# Fitting a minibinder to a bacterial protein, side chain by side chain

A lone histidine stood out in this binding site, next to a phenylalanine at the end of a largely hydrophobic stretch of helix. It belonged to our target, a bacterial phosphomevalonate dehydratase small subunit-like domain-containing protein. Facing it was a minibinder of 66 residues, which approached with three helices.

The target sequence: MVTRLDVRCVVSGKCSGQVIATTQSISFWGVVDPHTGTICDPRHELFGQSVSGKVLVFPEGKGSSTGSLIMLELVRRGKAPAAIVNVVTEPILATGPIVCKHFYKQEIPVVTIDRDGFAALQTGQTVTVDSDKGWITIEK

The starting binder: SEGLRRRSVRRLSNFVMRLLRKVYGEEAERLAGQVREFAMQLYDILPRGRDKGEFRRFLRLAARLQ

Here is the predicted structure of the unmutated complex.
């Protein structure tokens, strides 16, 4: 059985990966190590875990120009998440993925999901994010 | 040169803002300063040589595809 969750596209793309989900905010600046792709803030519930290749699910984050540069460095090092899924997507967060898609030719879809869909995404699930179709499918 | 940097920063800013407007409409205008700051920082940290040259070429092409 395949569960489909509706999403709104912020940065288009398609990917599959394992979900890493949190109810805590993530700001890429200060929380994610640009060299390793790991959560390096010891107060964050995901401390020590890697975002590399994951479908990263968090409710919102305070975006910044510096945070978008962290995303670009992650891409250059092959440590970036496969996708970003938020309840509230801060628009400046999208600037890094936009440049990655159009300059580095690496799609990192960024999508917005409602609270019910957010609750349905759990760490360890394998999902496909398809922003053009407007859904995430949960594979077991 | 400083002229190349200014043109590159402007082109990158315009490109990013165009895409943000498609998603957020006029709300995107609140981000113009942050997008320019991002563009300046990105241009300044790119490795010299191939990466900056290819990046400038991308920006020229993107500016023409308005």
């Amino acid at each position: 059985m395949v569960t489909r969750l509706d999403v709104r596209c912020v940065v288009s793309g398609k990917c599959s990966g394992q979900v890493i989900a949190t109810t805590q905010s993530i700001s890429f600046w200060g929380v994610v190590d640009p060299h390793t792709g790991t959560i390096c803030d010891p107060r964050h519930e995901l401390f020590g875990q890697s975002v590399s290749g994951k479908v990263l699910v968090f409710p919102e984050g305070k975006g910044s120009s510096t945070g978008s540069l962290i995303m670009l460095e992650l891409v250059r090092r092959g440590k970036a998440p496969a996708a970003i899924v938020n309840v509230v997507t801060e628009p400046i967060l999208a600037t890094g993925p936009i440049v990655c898609k159009h300059f580095y030719k690496q799609e990192i879809p960024v999508v917005t999901i409602d609270r019910d869909g957010f609750a349905a995404l759990q760490t360890g699930q394998t999902v496909t994010v398809d922003s053009d179709k407007g859904w995430i499918t949960i594979e077991k | 040169s400083e002229g190349l940097r200014r043109r590159s920063v402007r082109r990158l800013s315009n490109f990013v803002m165009r895409l943000l407007r498609k998603v957020y409409g006029e709300e995107a205008e609140r981000l113009a300063g942050q997008v320019r700051e991002f563009a300046m920082q990105l241009y300044d940290i790119l490795p010299r040589g191939r990466d900056k040259g290819e990046f400038r070429r991308f920006l020229r092409l993107a500016a023409r595809l308005q």

Every structure and every effect on binding that I describe came from computational prediction, with no laboratory test behind it. In each round, a script made one or two substitutions in the current lead, the best design up to that point, and they were carried forward only if the variant ranked higher.

## The first helix and its neighbours

Round one changed the binder's F to S at position 15 and E to Y at position 37. F15, in the first helix, had rested against target I98 and that histidine, H102, while E37, in the second, had touched target S65. With these substitutions, predicted binding came out weaker than for the starting design. No reliable pose emerged. Losing the aromatic ring at 15 was a plausible cause, but the two effects could not be separated.

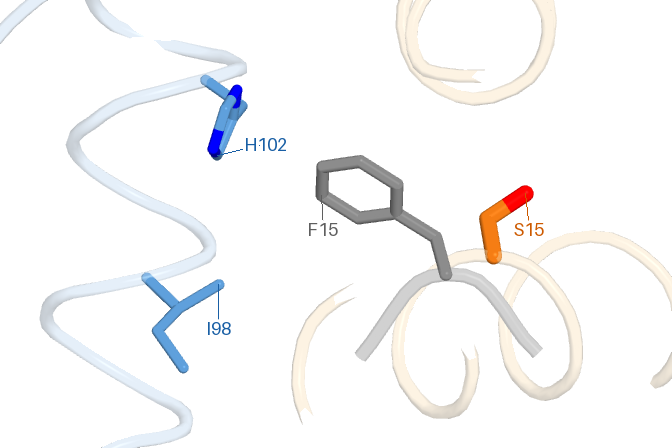
F to S at position 15 beside target I98 and H102, with the old side chain in gray, the new one in orange and target residues in blue. Dashes in these pictures mark polar contacts in a single prediction; the text goes by what most predictions agree on, which may be fewer bonds.

Round two combined V to W at position 23 with Q to H at position 41. V23 had touched V10 on a target strand, and Q41, in the second helix, had hydrogen-bonded to target S65 and leaned on L69. The binder bearing both was predicted to underperform the current lead by a wide margin. It could not be placed with confidence, so crowding by the tryptophan and loss of the hydrogen bond both remained guesses.

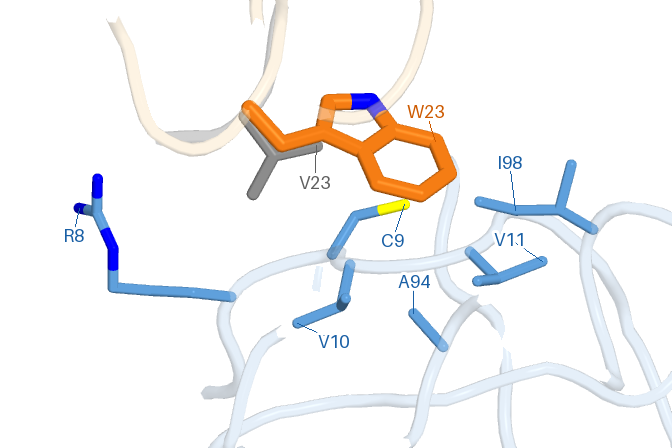
V to W at position 23, with target R8, C9, V10, V11, A94 and I98.

Round three tried V to E at position 16, where the valine had nestled against target T95 and I98. The variant was predicted to leave the binder far less able to bind. There was no trustworthy pose to inspect, but the likely problem was the cost of burying a charged carboxylate against a mostly nonpolar surface.

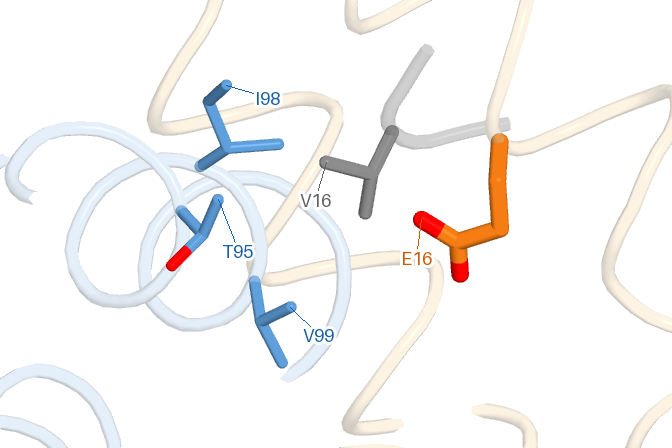
V to E at position 16, laid onto the earlier design's pose, with target T95, I98 and V99.

## Around target P91, and out to the third helix

Round four made the substitution L to V at position 31, in the second helix, where the leucine had touched target P91. Given this change, the variant was expected to far surpass the current lead in binding, and it took over. V31 kept P91 and added target I92, while binder L42 lost its contact with target V99. I would infer that the helix settled a little differently against the proline and its neighbour.

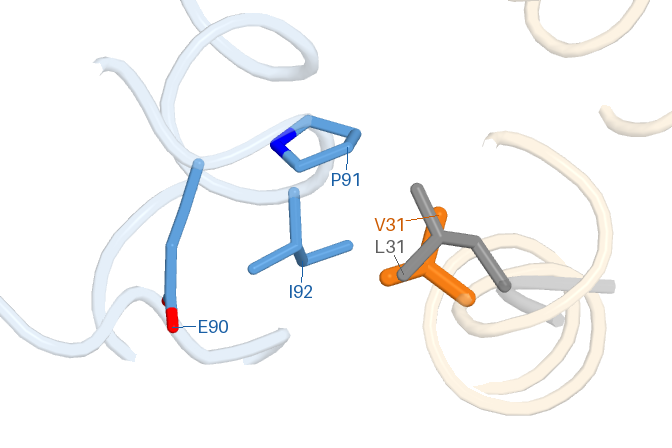
L to V at position 31, with target E90, P91 and I92.

Round five moved to the third helix, with L to W at position 61. The leucine had made no lasting contact with the target. Predicted affinity showed no real departure from the current lead. The tryptophan found no steady partner either, which probably explained the indifference.

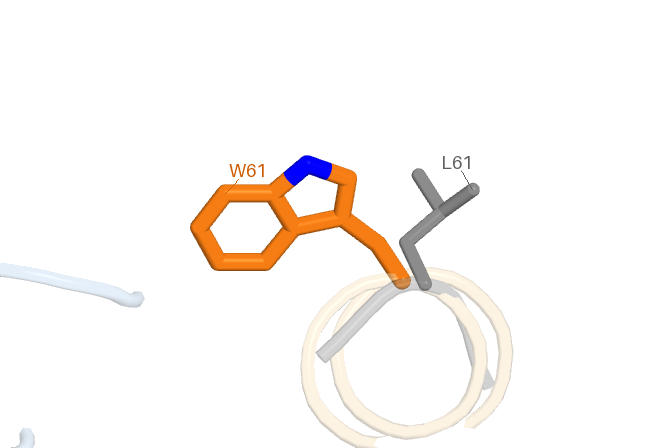
L to W at position 61, with no target residue near enough to be drawn.

Round six paired Y to F at position 24 with A to R at position 32. Y24, in the first helix, had lain against target V10 and P91 and hydrogen-bonded to the backbone of T89. A32 had no regular partner. With the pair, computed binding came out about equal to the current lead. F24 lost the hydrogen bond but still touched the same residues, and R32 stayed unengaged, suggesting that the ring mattered more than its hydroxyl.

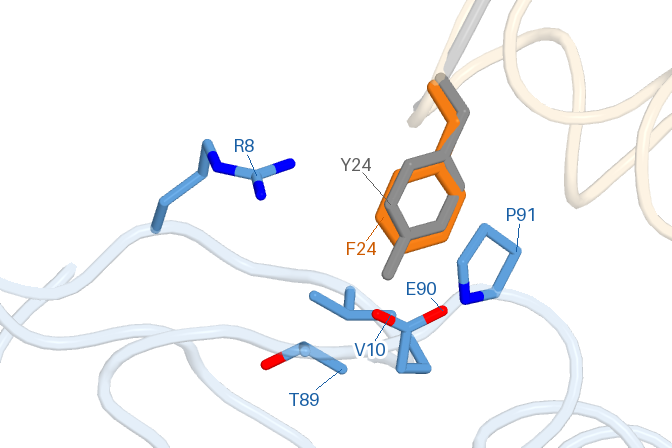
Y to F at position 24, with target R8, V10, T89, E90 and P91.

## The second helix and the surface near target S65

Round seven brought Q to E at position 34 and Q to R at position 41. Q34 had touched target I92, and Q41 had held its hydrogen bond to S65 and its contact with L69. In the prediction, the binder bearing them performed like the current lead. Those contacts persisted, and R41 added a hydrogen bond to target T66. Perhaps that bond merely replaced one to water.

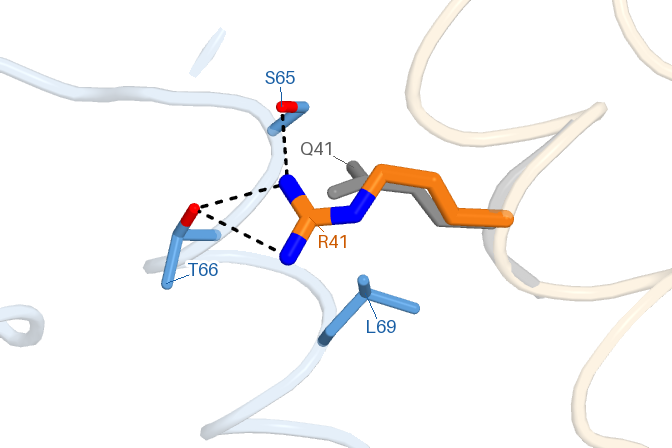
Q to R at position 41, with target S65, T66 and L69.

Round eight tested F to Q at position 38. This phenylalanine had sat between two target helices, meeting S65, S68, L69 and L72 on one side and T95 and V99 on the other. The substitution was modelled as leaving the binder much less able to bind. Q38 hydrogen-bonded to target S68, T95 and the backbone of S64, but no longer reached L69, L72 or V99. Polar bonds apparently could not repay the lost hydrophobic packing.

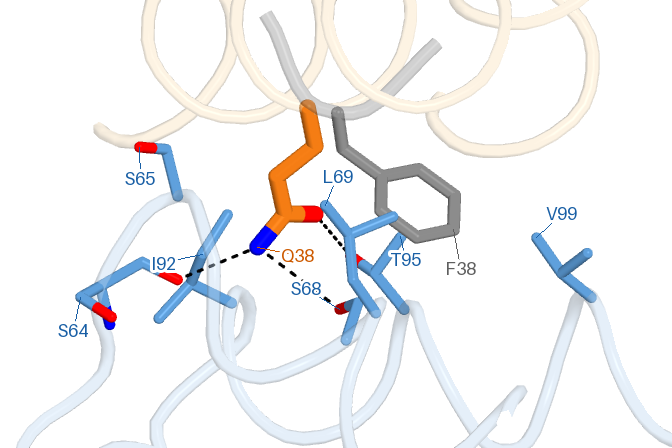
F to Q at position 38, among target S64, S65, S68, L69, I92, T95 and V99.

Round nine replaced the same bridging ring, with F to L at position 38. Given leucine, the variant was expected to fall short of the current lead in binding, though by less than with glutamine. L38 retained only target S68 and L69. It seemed to have suitable chemistry but too little bulk to span both helices.

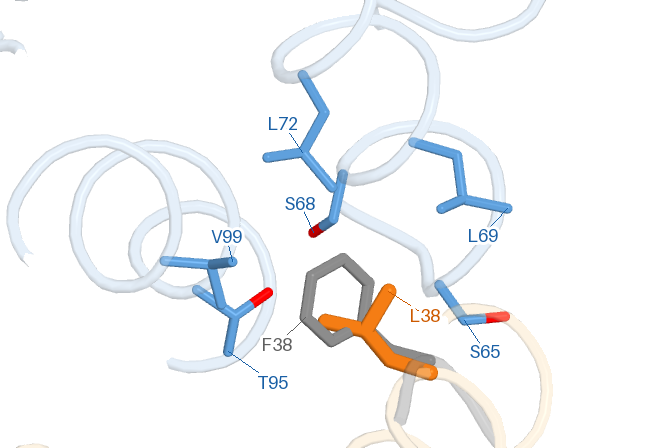
F to L at position 38, among target S65, S68, L69, L72, T95 and V99.

## Along the target from I92 to Y104

Round ten tried F to L at position 15, whose ring lay against target H102 in the current lead. Predicted affinity showed a decline. L15 made no consistent contact with the target, so a flat aromatic ring probably reached the histidine in a way that leucine could not.

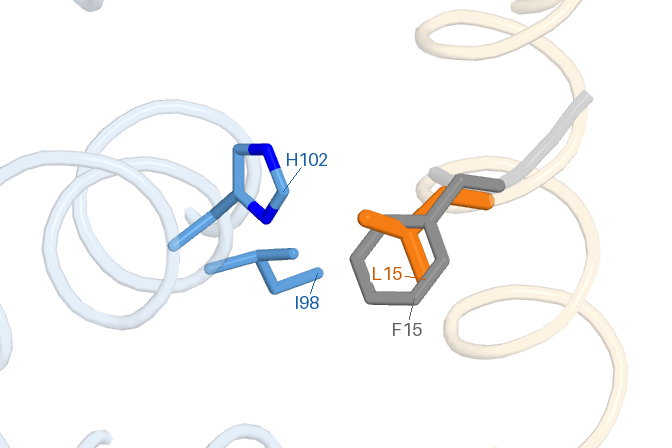
F to L at position 15, with target I98 and H102.

Round eleven took Q to E at position 34 by itself, where the glutamine had rested on target I92. With glutamate, modelled binding came out about level with the current lead. E34 still touched I92, suggesting that the contact relied on the shape the two residues share and tolerated a charge.

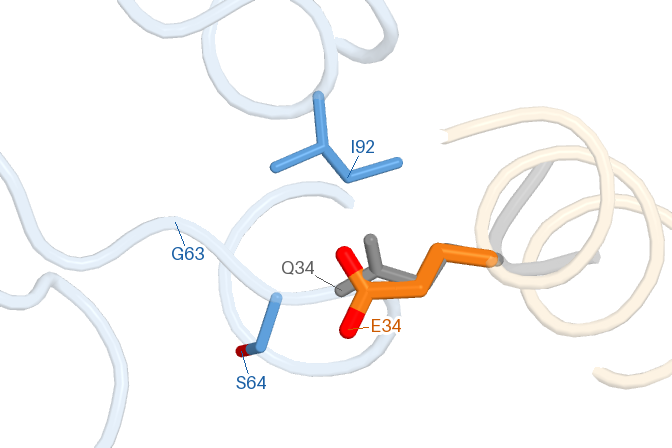
Q to E at position 34, with target G63, S64 and I92.

Round twelve joined L to E at position 19 with P to R at position 47. L19, in the first helix, had touched target I98 and H102, whereas P47, in the second, had no steady partner. The binder bearing both was predicted to outperform the current lead by a large margin, and both were carried forward.

E19 kept only I98, and R47 made no lasting contact, but much changed elsewhere. Binder E54 gained a salt bridge to target R76 and a hydrogen bond to Y104, and binder I45 regained target L69. Meanwhile, the binder's Q41 lost its hydrogen bond to S65, its F55 left F103, and its F58 left H102. Removing a proline from a helix may have let the third helix reposition, although neither substitution was tested alone.

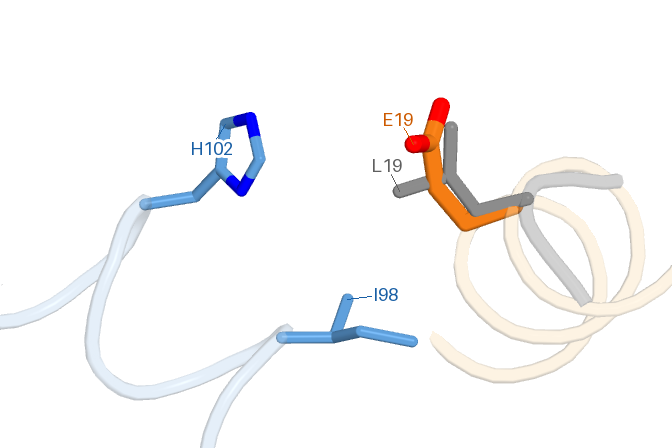
L to E at position 19, with target I98 and H102.

Round thirteen tried Q to W at position 34, where the glutamine still touched target I92. The variant was predicted to leave the binder less able to bind. W34 kept I92 and added a hydrogen bond through its backbone to target S65, so the contacts did not explain the decline.

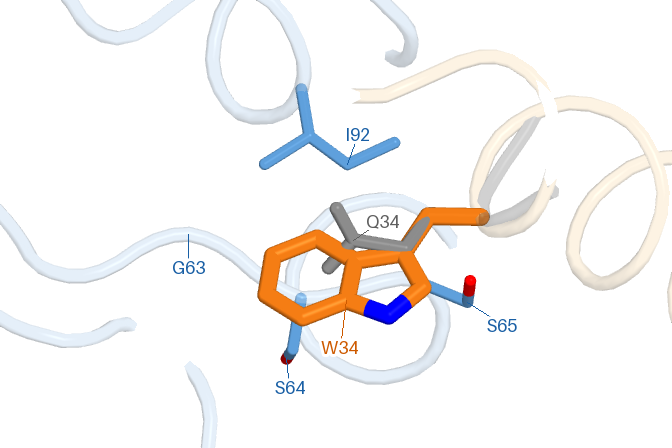
Q to W at position 34, with target G63, S64, S65 and I92.

Round fourteen combined V to W at position 31 with L to W at position 61. V31 had covered target P91 and I92, and L61 by now lay against target H102 and F103. Given both tryptophans, the variant was expected to surpass the current lead in binding, and it replaced it. Each kept its predecessor's partners, and W61 added a hydrogen bond to the backbone of H102, while binder L46 lost target F103. Unlike in round five, position 61 had a surface within reach, but either large ring could have supplied the gain.

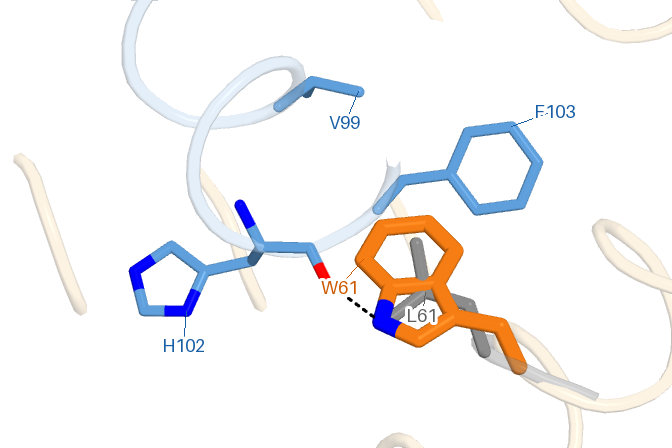
L to W at position 61, with target V99, H102 and F103.

## The edges at target S65 and F103

Round fifteen made the substitution E to F at position 37, where the glutamate had touched target S65. Predicted affinity was essentially unchanged from the current lead. F37 met the same serine, which presumably offered little surface for a ring to bury.

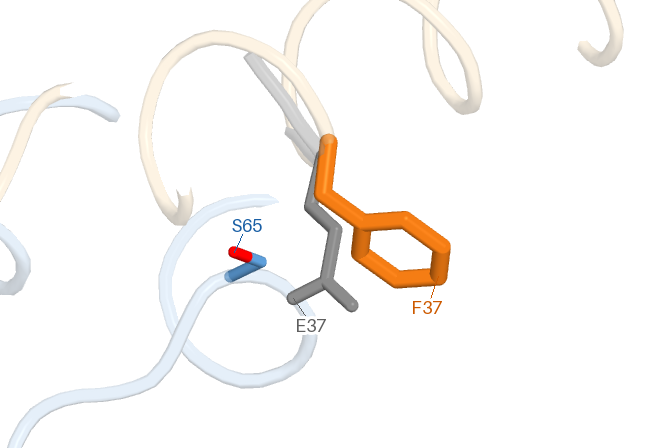
E to F at position 37, with target S65.

Round sixteen coupled E to D at position 37, again opposite S65, with F to L at position 58, where the third helix touched target F103. With these changes, computed binding came out about equal to the current lead. D37 only grazed S65, and L58 held on to F103. Binder L46 and R57 also engaged F103, while binder W61 gained target V99 but lost its hydrogen bond to H102. The gains and losses may have cancelled.

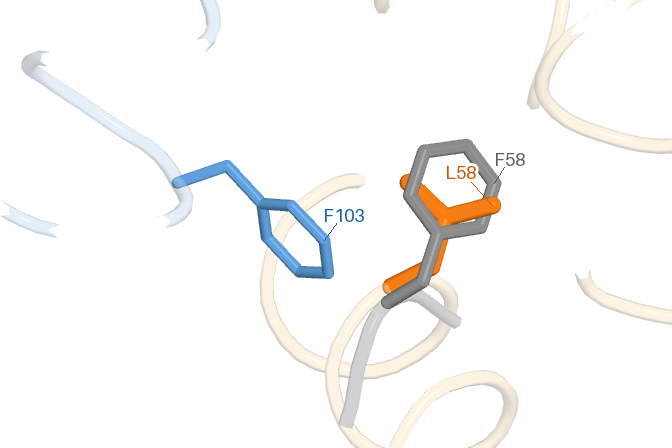
F to L at position 58, with target F103.

Round seventeen introduced L to F at position 12 and F to Y at position 58. L12, in the first helix, had just brushed target V99, and F58 had rested on F103. The binder bearing this pair was predicted to underperform the current lead. F12 met V99 more fully and Y58 kept F103, so the contacts offered no explanation, and neither substitution could be singled out.

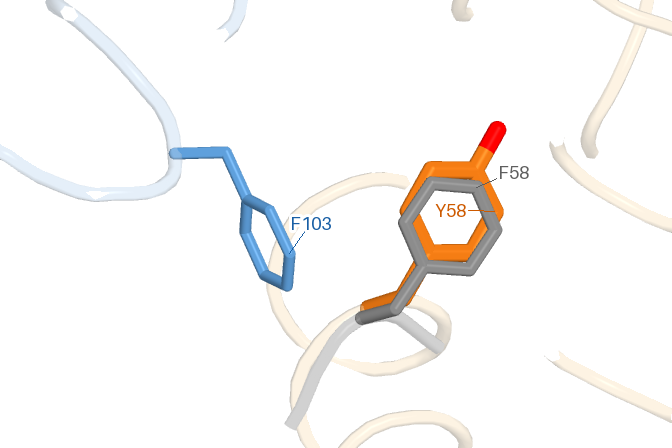
F to Y at position 58, with target F103.

Round eighteen tried R to M at position 57, a third-helix residue that had only skimmed target F103. The variant was expected to leave the binder just as able to bind. M57 remained equally marginal, which probably explained the result, and a new backbone hydrogen bond from binder V23 to target R8 brought no evident benefit.

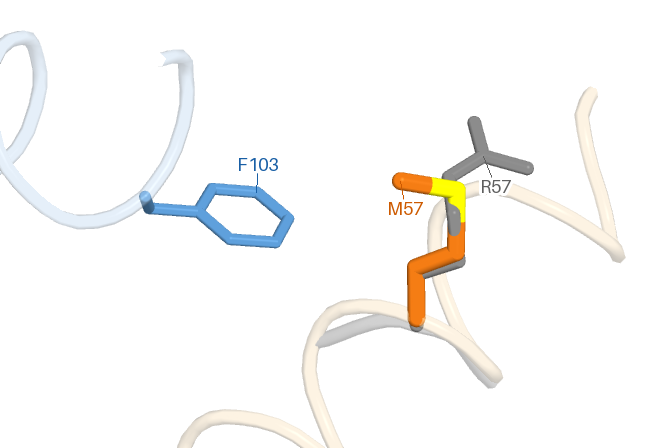
R to M at position 57, with target F103.

## The interface as a whole

The best design overall was the one from round fourteen. It carried L to E at position 19, L to W at position 31 by way of valine, P to R at position 47 and L to W at position 61. Its interface was modelled with confidence, and its predicted binding was far better than that of the start.

Its sequence: SEGLRRRSVRRLSNFVMRELRKVYGEEAERWAGQVREFAMQLYDILRRGRDKGEFRRFLRWAARLQ

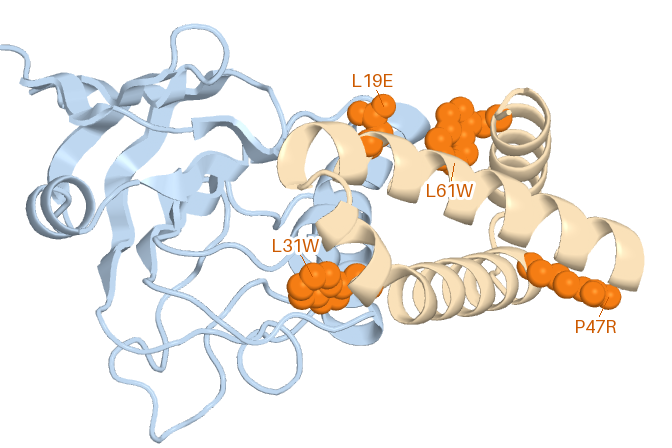
The whole final complex, with the target in pale blue, the binder in pale orange and the side chains that differ from the start as orange spheres.

So what did this target want from a binder? The predictions favored a hydrophobic centre: phenylalanine at binder position 38 to span the target helices bearing L69 and V99, phenylalanine at 15 against target H102, and nonpolar valine at 16 beside target T95. Near target P91, they favored a hydrophobic residue at 31 that also reached I92, and accepted either tyrosine or phenylalanine at 24.

At the other end, the preferred design set binder W61 against target H102 and F103, and binder E54 against target R76 and Y104. Those E54 contacts appeared when glutamate at 19 and arginine in place of proline at 47 arrived together. Positions 37 and 57 looked permissive, and extra hydrogen bonds did not reliably help. The predictions argued against a negative charge at 16, glutamine or leucine at 38, leucine at 15 and tryptophan at 34.